Designing a minibinder against a Bacillales MPN domain protein

The target is an MPN domain-containing protein from Bacillales. Its binding site lies mainly on two helices and their adjoining loops, where a hydrophobic patch is bordered by charged side chains.

Target sequence: MKRINVYSVELVRDKAALYDIESKKVNSPDAAYDIIEKVFSLSRKPNEHFGMLALNTKNEIVGAHLIFAGSVNSSVVHPREVFQRALLNNATSIIVFHNHPSGKPDPSREDIEVTRRLQEAGRIVGIELLDHIIIGDGTYYSLKAKGHMA

Starting binder, 82 residues in three helices: GRSDLQEFRRIVREARRLAGARPGDLDAETRRLYRRLKRLFREYMEEGADDDDEDAELVLDLMAALMQFLRSLRRRARRRRR

This is the structural model for those sequences.
Amino acid sequence: MKRINVYSVELVRDKAALYDIESKKVNSPDAAYDIIEKVFSLSRKPNEHFGMLALNTKNEIVGAHLIFAGSVNSSVVHPREVFQRALLNNATSIIVFHNHPSGKPDPSREDIEVTRRLQEAGRIVGIELLDHIIIGDGTYYSLKAKGHMA
Amino acid sequence: GRSDLQEFRRIVREARRLAGARPGDLDAETRRLYRRLKRLFREYMEEGADDDDEDAELVLDLMAALMQFLRSLRRRARRRRR
Repeated sequence: MKRINVYSVELVRDKAALYDIESKKVNSPDAAYDIIEKVFSLSRKPNEHFGMLALNTKNEIVGAHLIFAGSVNSSVVHPREVFQRALLNNATSIIVFHNHPSGKPDPSREDIEVTRRLQEAGRIVGIELLDHIIIGDGTYYSLKAKGHMA
Repeated sequence: GRSDLQEFRRIVREARRLAGARPGDLDAETRRLYRRLKRLFREYMEEGADDDDEDAELVLDLMAALMQFLRSLRRRARRRRR
């Protein structure tokens, strides 16, 4: 007999904390960037982390998630993992984000490919991907604002 | 095909209503919706997967995500009965 640990995915609130933000409303890339950095401080992390903000119909944050650590590409970023969390938060839209430890937020080809894949997944499931924010050192890059999201 | 995606979208909307509204018989409603999704998954596997591997894989992956979500709702409903 060999022991096998069986796990399931559930929404578990890791923490709730007060953050110095004026509003939970995410109406711009600047607002998204400010919230992501105040919650997670990704610009200070030595490796890449990928995450998601879940939003309601008023574009207010209903949940913030770190999903995985490691290089962003299509073999690691699975739409299932993103949209499971979005569904659990009853999100109507999402923003995804990650950091570049180099400090330069310019997207790689892989970042663009992942974004397009997640955008298509969002269309299928009916939860819109609003933006992908890449965080550098005191700066960010919005794939939506720069025309990478049709 | 296209009718399958429309049905999937309807199941997603129903699942979200169940999560948000907290219906009185959440367990029964979740089981009914899960059975609809399992039937759709089987039909999609038999019909749609052959023509477009990349899109088909994505759709099946999202159906799996919704199955896990419905299991989560059902576990929540069971805990309330204690």

At the start, Leu58, Leu62 and Phe69 on the binder's third helix cover target Pro79, Phe83, Leu87, Leu88, Ala121 and Ile124, while binder Asp61 pairs with target Arg80. The binder's first helix adds Phe8, Arg9, Val12 and Arg16. All structures and effects on binding here are computed predictions, not measurements. Each design makes changes to the best binder so far, called the reference, and replaces it only by scoring above it.

1. R9K, K38M, F69L and S72A together score far below the starting design. No reliable binding pose emerges. In the reference, binder Phe69 rests on target Leu87 and Leu88, and binder Arg9 hydrogen-bonds to the backbone of target Arg123. A smaller residue at 69 may cover the leucines less well, but no change is tested alone.

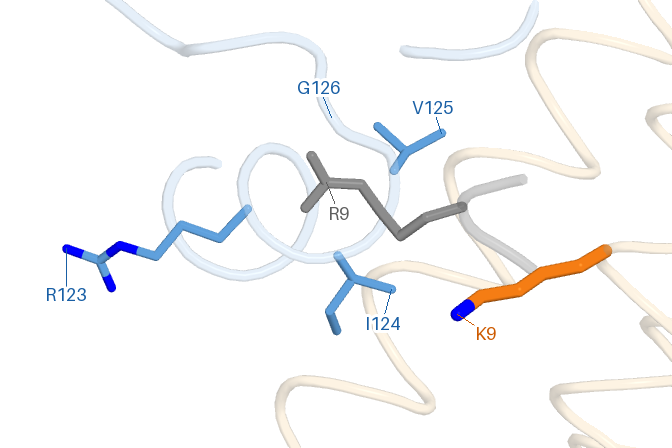
R9K on the reference pose near target Arg123 and Ile124, with the old side chain gray, the new one orange and target residues blue. Each close-up shows one of several predicted models, with close polar atoms joined by dashes; the discussion ignores those that don't recur across predictions.

2. With L58S, V59L, D61G and L66E, predicted affinity decreases sharply. The binder cannot be placed with confidence. Serine probably cannot replace binder Leu58 against target Pro79, Glu120, Ala121 and Ile124, and glycine at 61 has no side chain to pair with target Arg80.

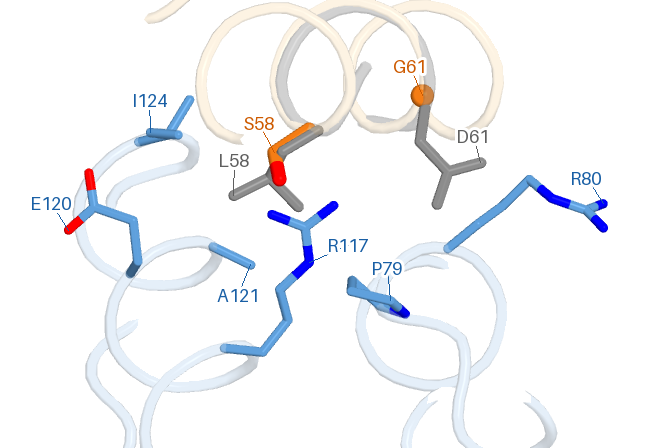
L58S and D61G on the reference pose, beside target Pro79, Arg80 and Ile124.

3. The design carrying G20F and D55F is predicted to bind much more weakly. Its pose is uncertain, and since neither original residue has a steady partner on the target, the contacts do not explain why.

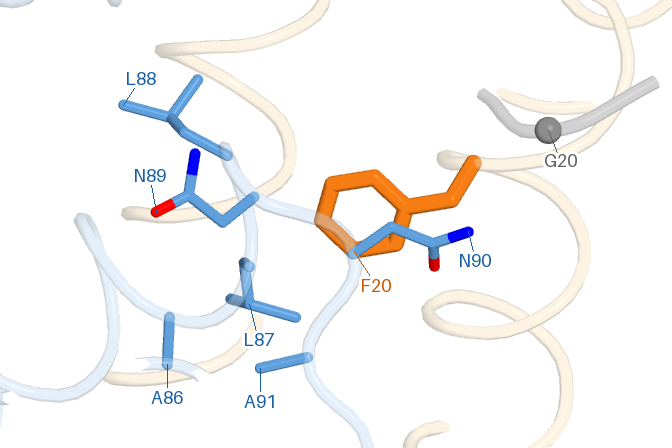
G20F on the reference pose, near target Leu87 and Asn90.

4. E54Q, L58Q, A65Y and R75K score far below the reference. No convincing complex forms. Glutamine puts a polar group in the largely hydrophobic seat of binder Leu58, and tyrosine may crowd target Arg80, against which the binder's small Ala65 fits.

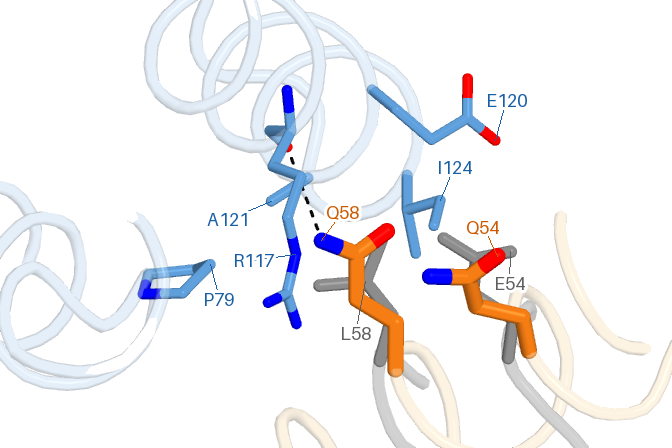
L58Q and E54Q with target Pro79, Arg117 and Ile124.

5. After V12L and E54R, predicted affinity decreases steeply. The binder has no settled position. A longer side chain might fit poorly where binder Val12 meets target Val125, and arginine at 54 could repel target Arg117, which the glutamate grazes.

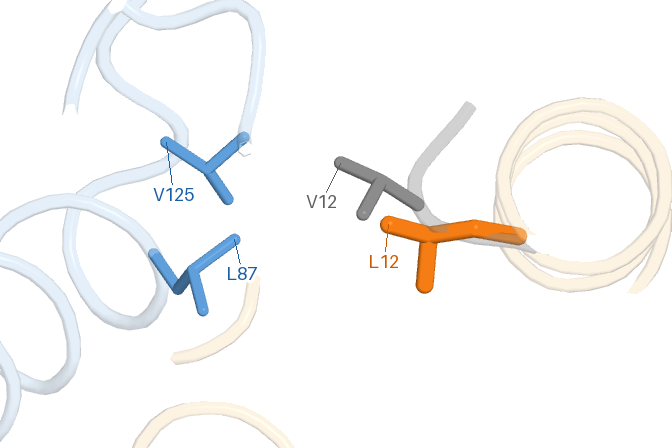
V12L on the reference pose, beside target Leu87 and Val125.

6. A28R and Q68E score above the starting design, and this becomes the reference. Binder position 28 has no lasting contact before or after, while Glu68 still brushes target Gln84 and now also target Val9. Binder Arg16 loses its hydrogen bond to the backbone of target Gly126. These contacts offer no clear reason for the gain.

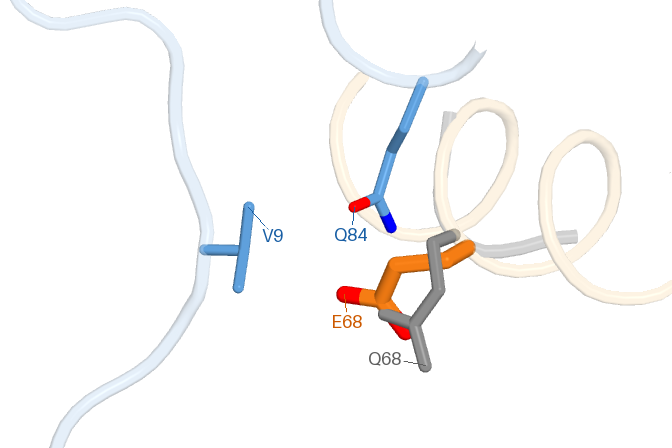
Q68E with target Val9 and Gln84.

7. With F8Y, R16G, D61W and A65V, the design is predicted to bind far more weakly. It lacks a dependable pose. Glycine cannot keep the hydrogen bond from binder Arg16 to the backbone of target Ala91, nor tryptophan the salt bridge from binder Asp61 to target Arg80. Either loss could matter, as could the added bulk.

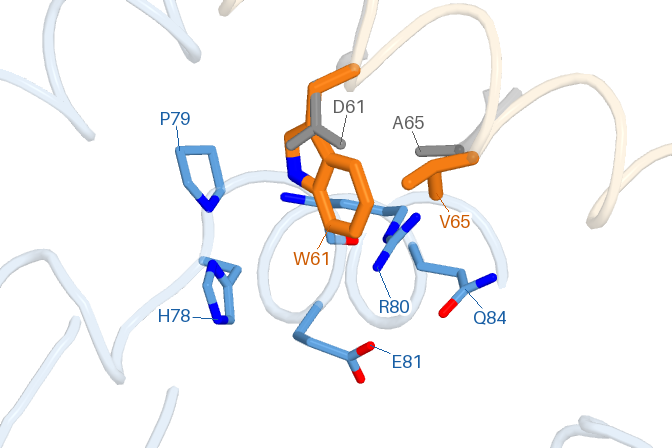
A65V and D61W on the reference pose, around target Arg80 and Gln84.

8. With M45R, D55F, D61E and A64E, predicted affinity increases, and all four are carried forward. Binder Asp55 sits near the like-charged target Glu120, whereas Phe55 lies against that residue and target Ile124. The longer Glu61 trades a salt bridge to target Arg80 for one to Arg117, and binder Glu64 takes over Arg80. Binder Arg45 has no stable partner. Better charge matching and added nonpolar cover probably help, though D55F also appears in design 3, so it is no guarantee.

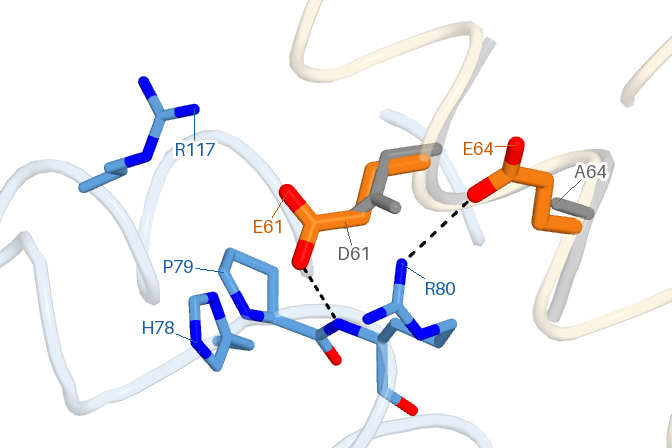
D61E and A64E with target Pro79, Arg80 and Arg117.

9. F55I, E61Q and A65Y score far below the new reference. Binder Ile55 keeps target Glu120 but loses Ile124. Binder Gln61 gives up the glutamate's contacts, including the bridge to target Arg117, and Tyr65 retains target Arg80 but not Gln84. This thinner interface plausibly accounts for the drop.

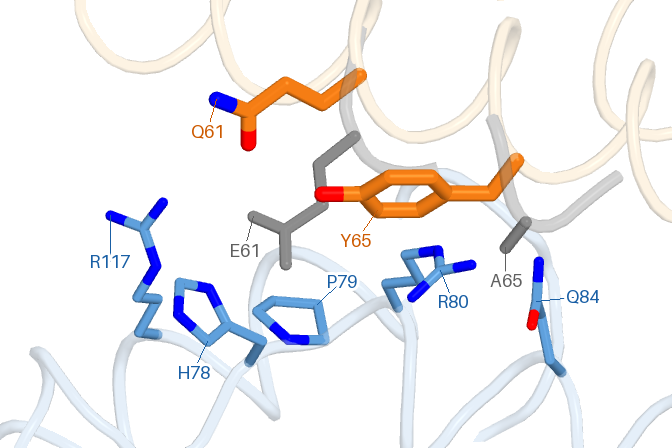
A65Y and E61Q with target Arg80, Gln84 and Arg117.

10. The design with L26M and E64Q is predicted to bind much more weakly. Its placement is unreliable. Binder Leu26 has no regular contact to lose, so the likelier cause is neutralizing Glu64, which removes its salt bridge to target Arg80.

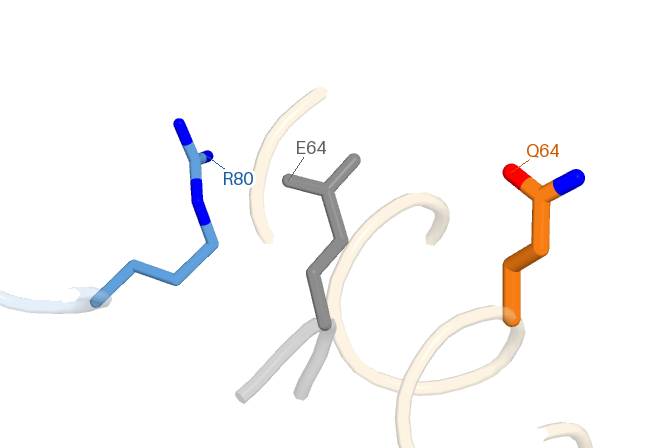
E64Q on the reference pose, beside target Arg80.

11. After F55R, E61D, E64Q and R76H, predicted affinity decreases greatly. No clear binding mode remains. Binder position 64 again loses its charge, aspartate at 61 may fall short of target Arg117, and arginine is probably a poor substitute for the ring against target Ile124.

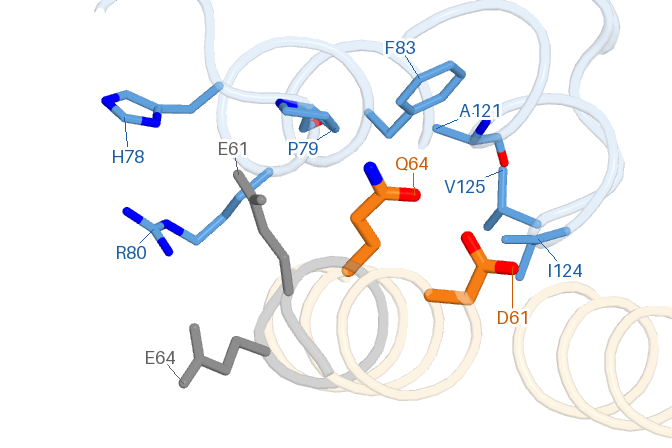
E61D and E64Q on the reference pose, near target His78, Pro79 and Arg80.

12. G1S, R9K, G24R and K38Q score above the reference and are kept. Binder Lys9 leans on target Ile124, where the arginine hydrogen-bonds to its backbone; the other three positions make no persistent contact. Binder Leu62 gains target Val125, while binder Val59 loses target Ile124. This repacking may contribute, and the result suggests that R9K alone does not explain design 1.

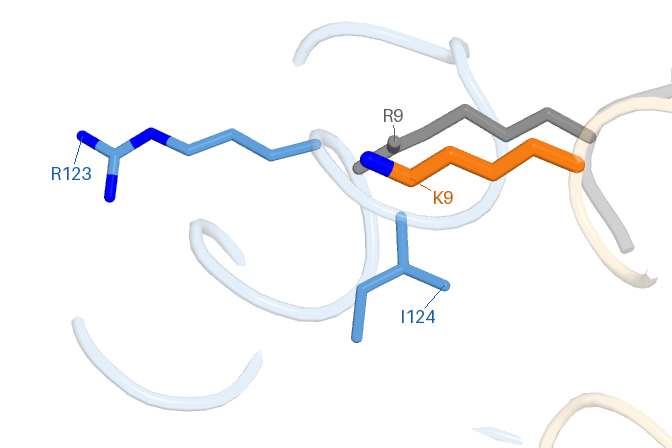
R9K with target Arg123 and Ile124.

13. With G20F, E29V and E54P, predicted affinity is about unchanged, so the reference stands. None of the new residues engages the target, and the light touch of binder Glu54 on target Arg117 appears dispensable.

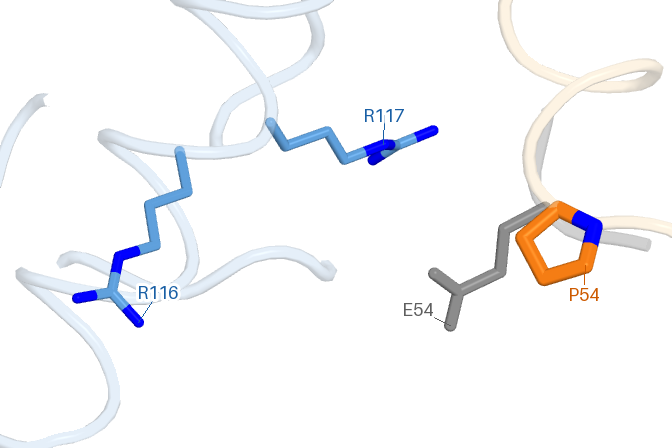
E54P near target Arg116 and Arg117.

14. The design carrying L18A, G20R and D51T is predicted to bind more tightly and becomes the reference. Binder Arg20 reaches target Asn90, which neither glycine nor phenylalanine holds. A long, flexible, polar side chain may suit this loop, although indirect effects from binder positions 18 and 51 cannot be excluded.

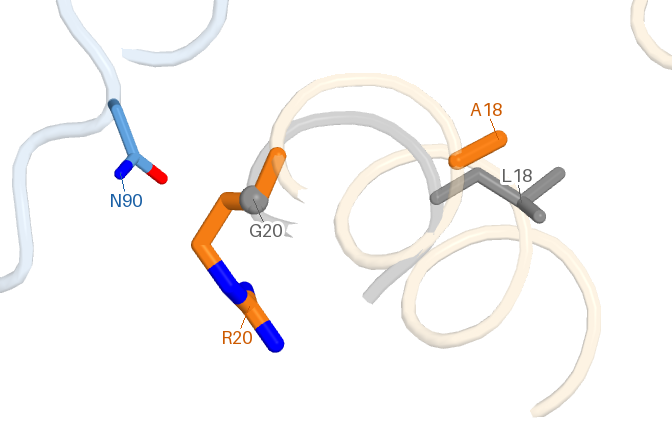
G20R and L18A with target Asn90.

15. R20K, F55I, E61P and L62T score far below the reference. The binder shifts on the target. Of target Phe83, Ala121, Ile124 and Val125, all covered by binder Leu62, threonine keeps only Val125. Binder Lys20 loses target Asn90, and Ile55 loses target Glu120. Proline at 61 forfeits the reference's hydrogen bond to target His78 and may also distort the helix.

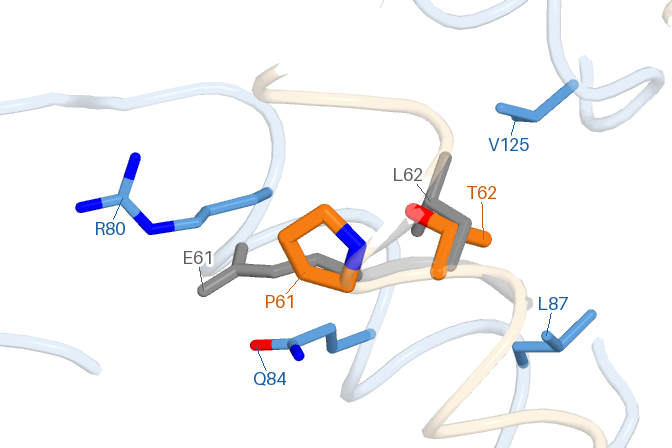
L62T and E61P near target Arg80, Gln84 and Val125, with the reference binder laid onto the new pose.

16. With L5I, F8N, R16N and E54F, predicted affinity decreases sharply. The complex is poorly defined. Short, polar asparagines probably cannot replace binder Phe8 on target Ile124 and Val125, or binder Arg16 across target Leu87, Ala91 and Ile127.

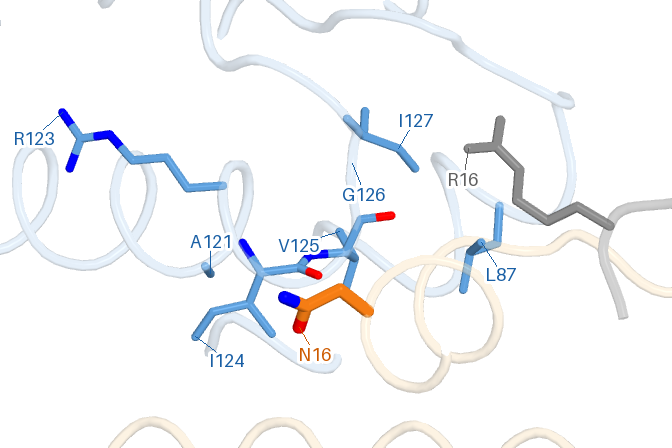
R16N on the reference pose, near target Leu87, Gly126 and Ile127.

17. L58W, E61D and F69I give a design predicted to bind far more weakly. Binder Trp58 keeps target Pro79 and Arg117 but loses Glu120, Ala121 and Ile124, suggesting it is too large for the leucine's seat. Binder Asp61 pairs with target Arg80 instead of meeting His78 and Pro79, while binder Ile69 still reaches target Leu87 and Leu88. Further away, binder Arg16 and Arg20 lose their packing.

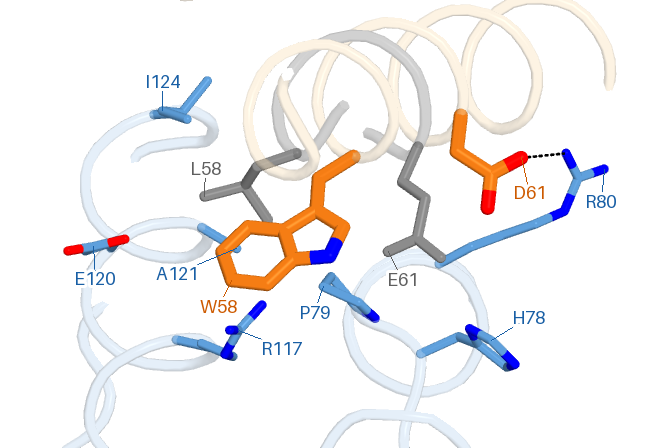
L58W and E61D with target Pro79, Arg80, Arg117 and Ile124.

The best overall is design 14, which scores far above the start and has a confidently predicted interface. It carries G1S, R9K, L18A, G20R, G24R, A28R, K38Q, M45R, D51T, D55F, D61E, A64E and Q68E.

Final binder: SRSDLQEFKRIVREARRAARARPRDLDRETRRLYRRLQRLFREYREEGADTDDEFAELVLELMEALMEFLRSLRRRARRRRR

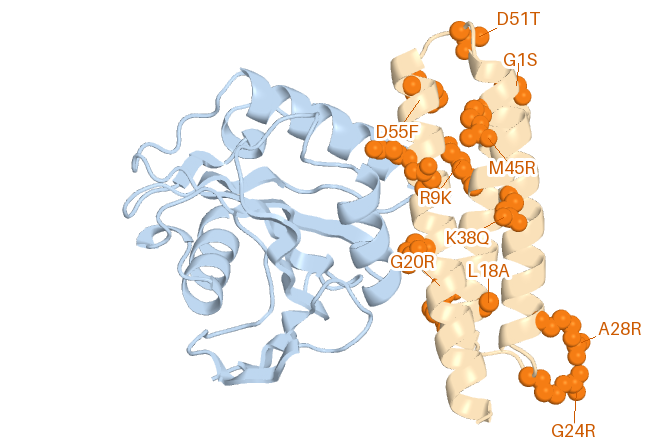
The final complex, with the target pale blue, the binder pale orange and side chains that differ from the start as orange spheres.

The predictions favor a hydrophobic center on the binder: Leu58 and Leu62 over target Pro79, Phe83, Ala121 and Ile124, flanked by Phe8 and Phe55 on target Ile124 and Phe69 on target Leu87 and Leu88. At the rim, they favor an acidic residue at binder position 64 for target Arg80, glutamate at 61 near target His78 and Pro79, and a small alanine at 65. Long side chains on the binder's first helix extend the interface, with Lys9 on target Ile124, and Arg16 and Arg20 reaching target Ala91 and Asn90. The predictions disfavor designs with polar or oversized residues at 58, threonine at 62, uncharged residues at 61, glutamine at 64, bulk at 65 or a short side chain at 16. Because every design combines changes, each preference remains an inference.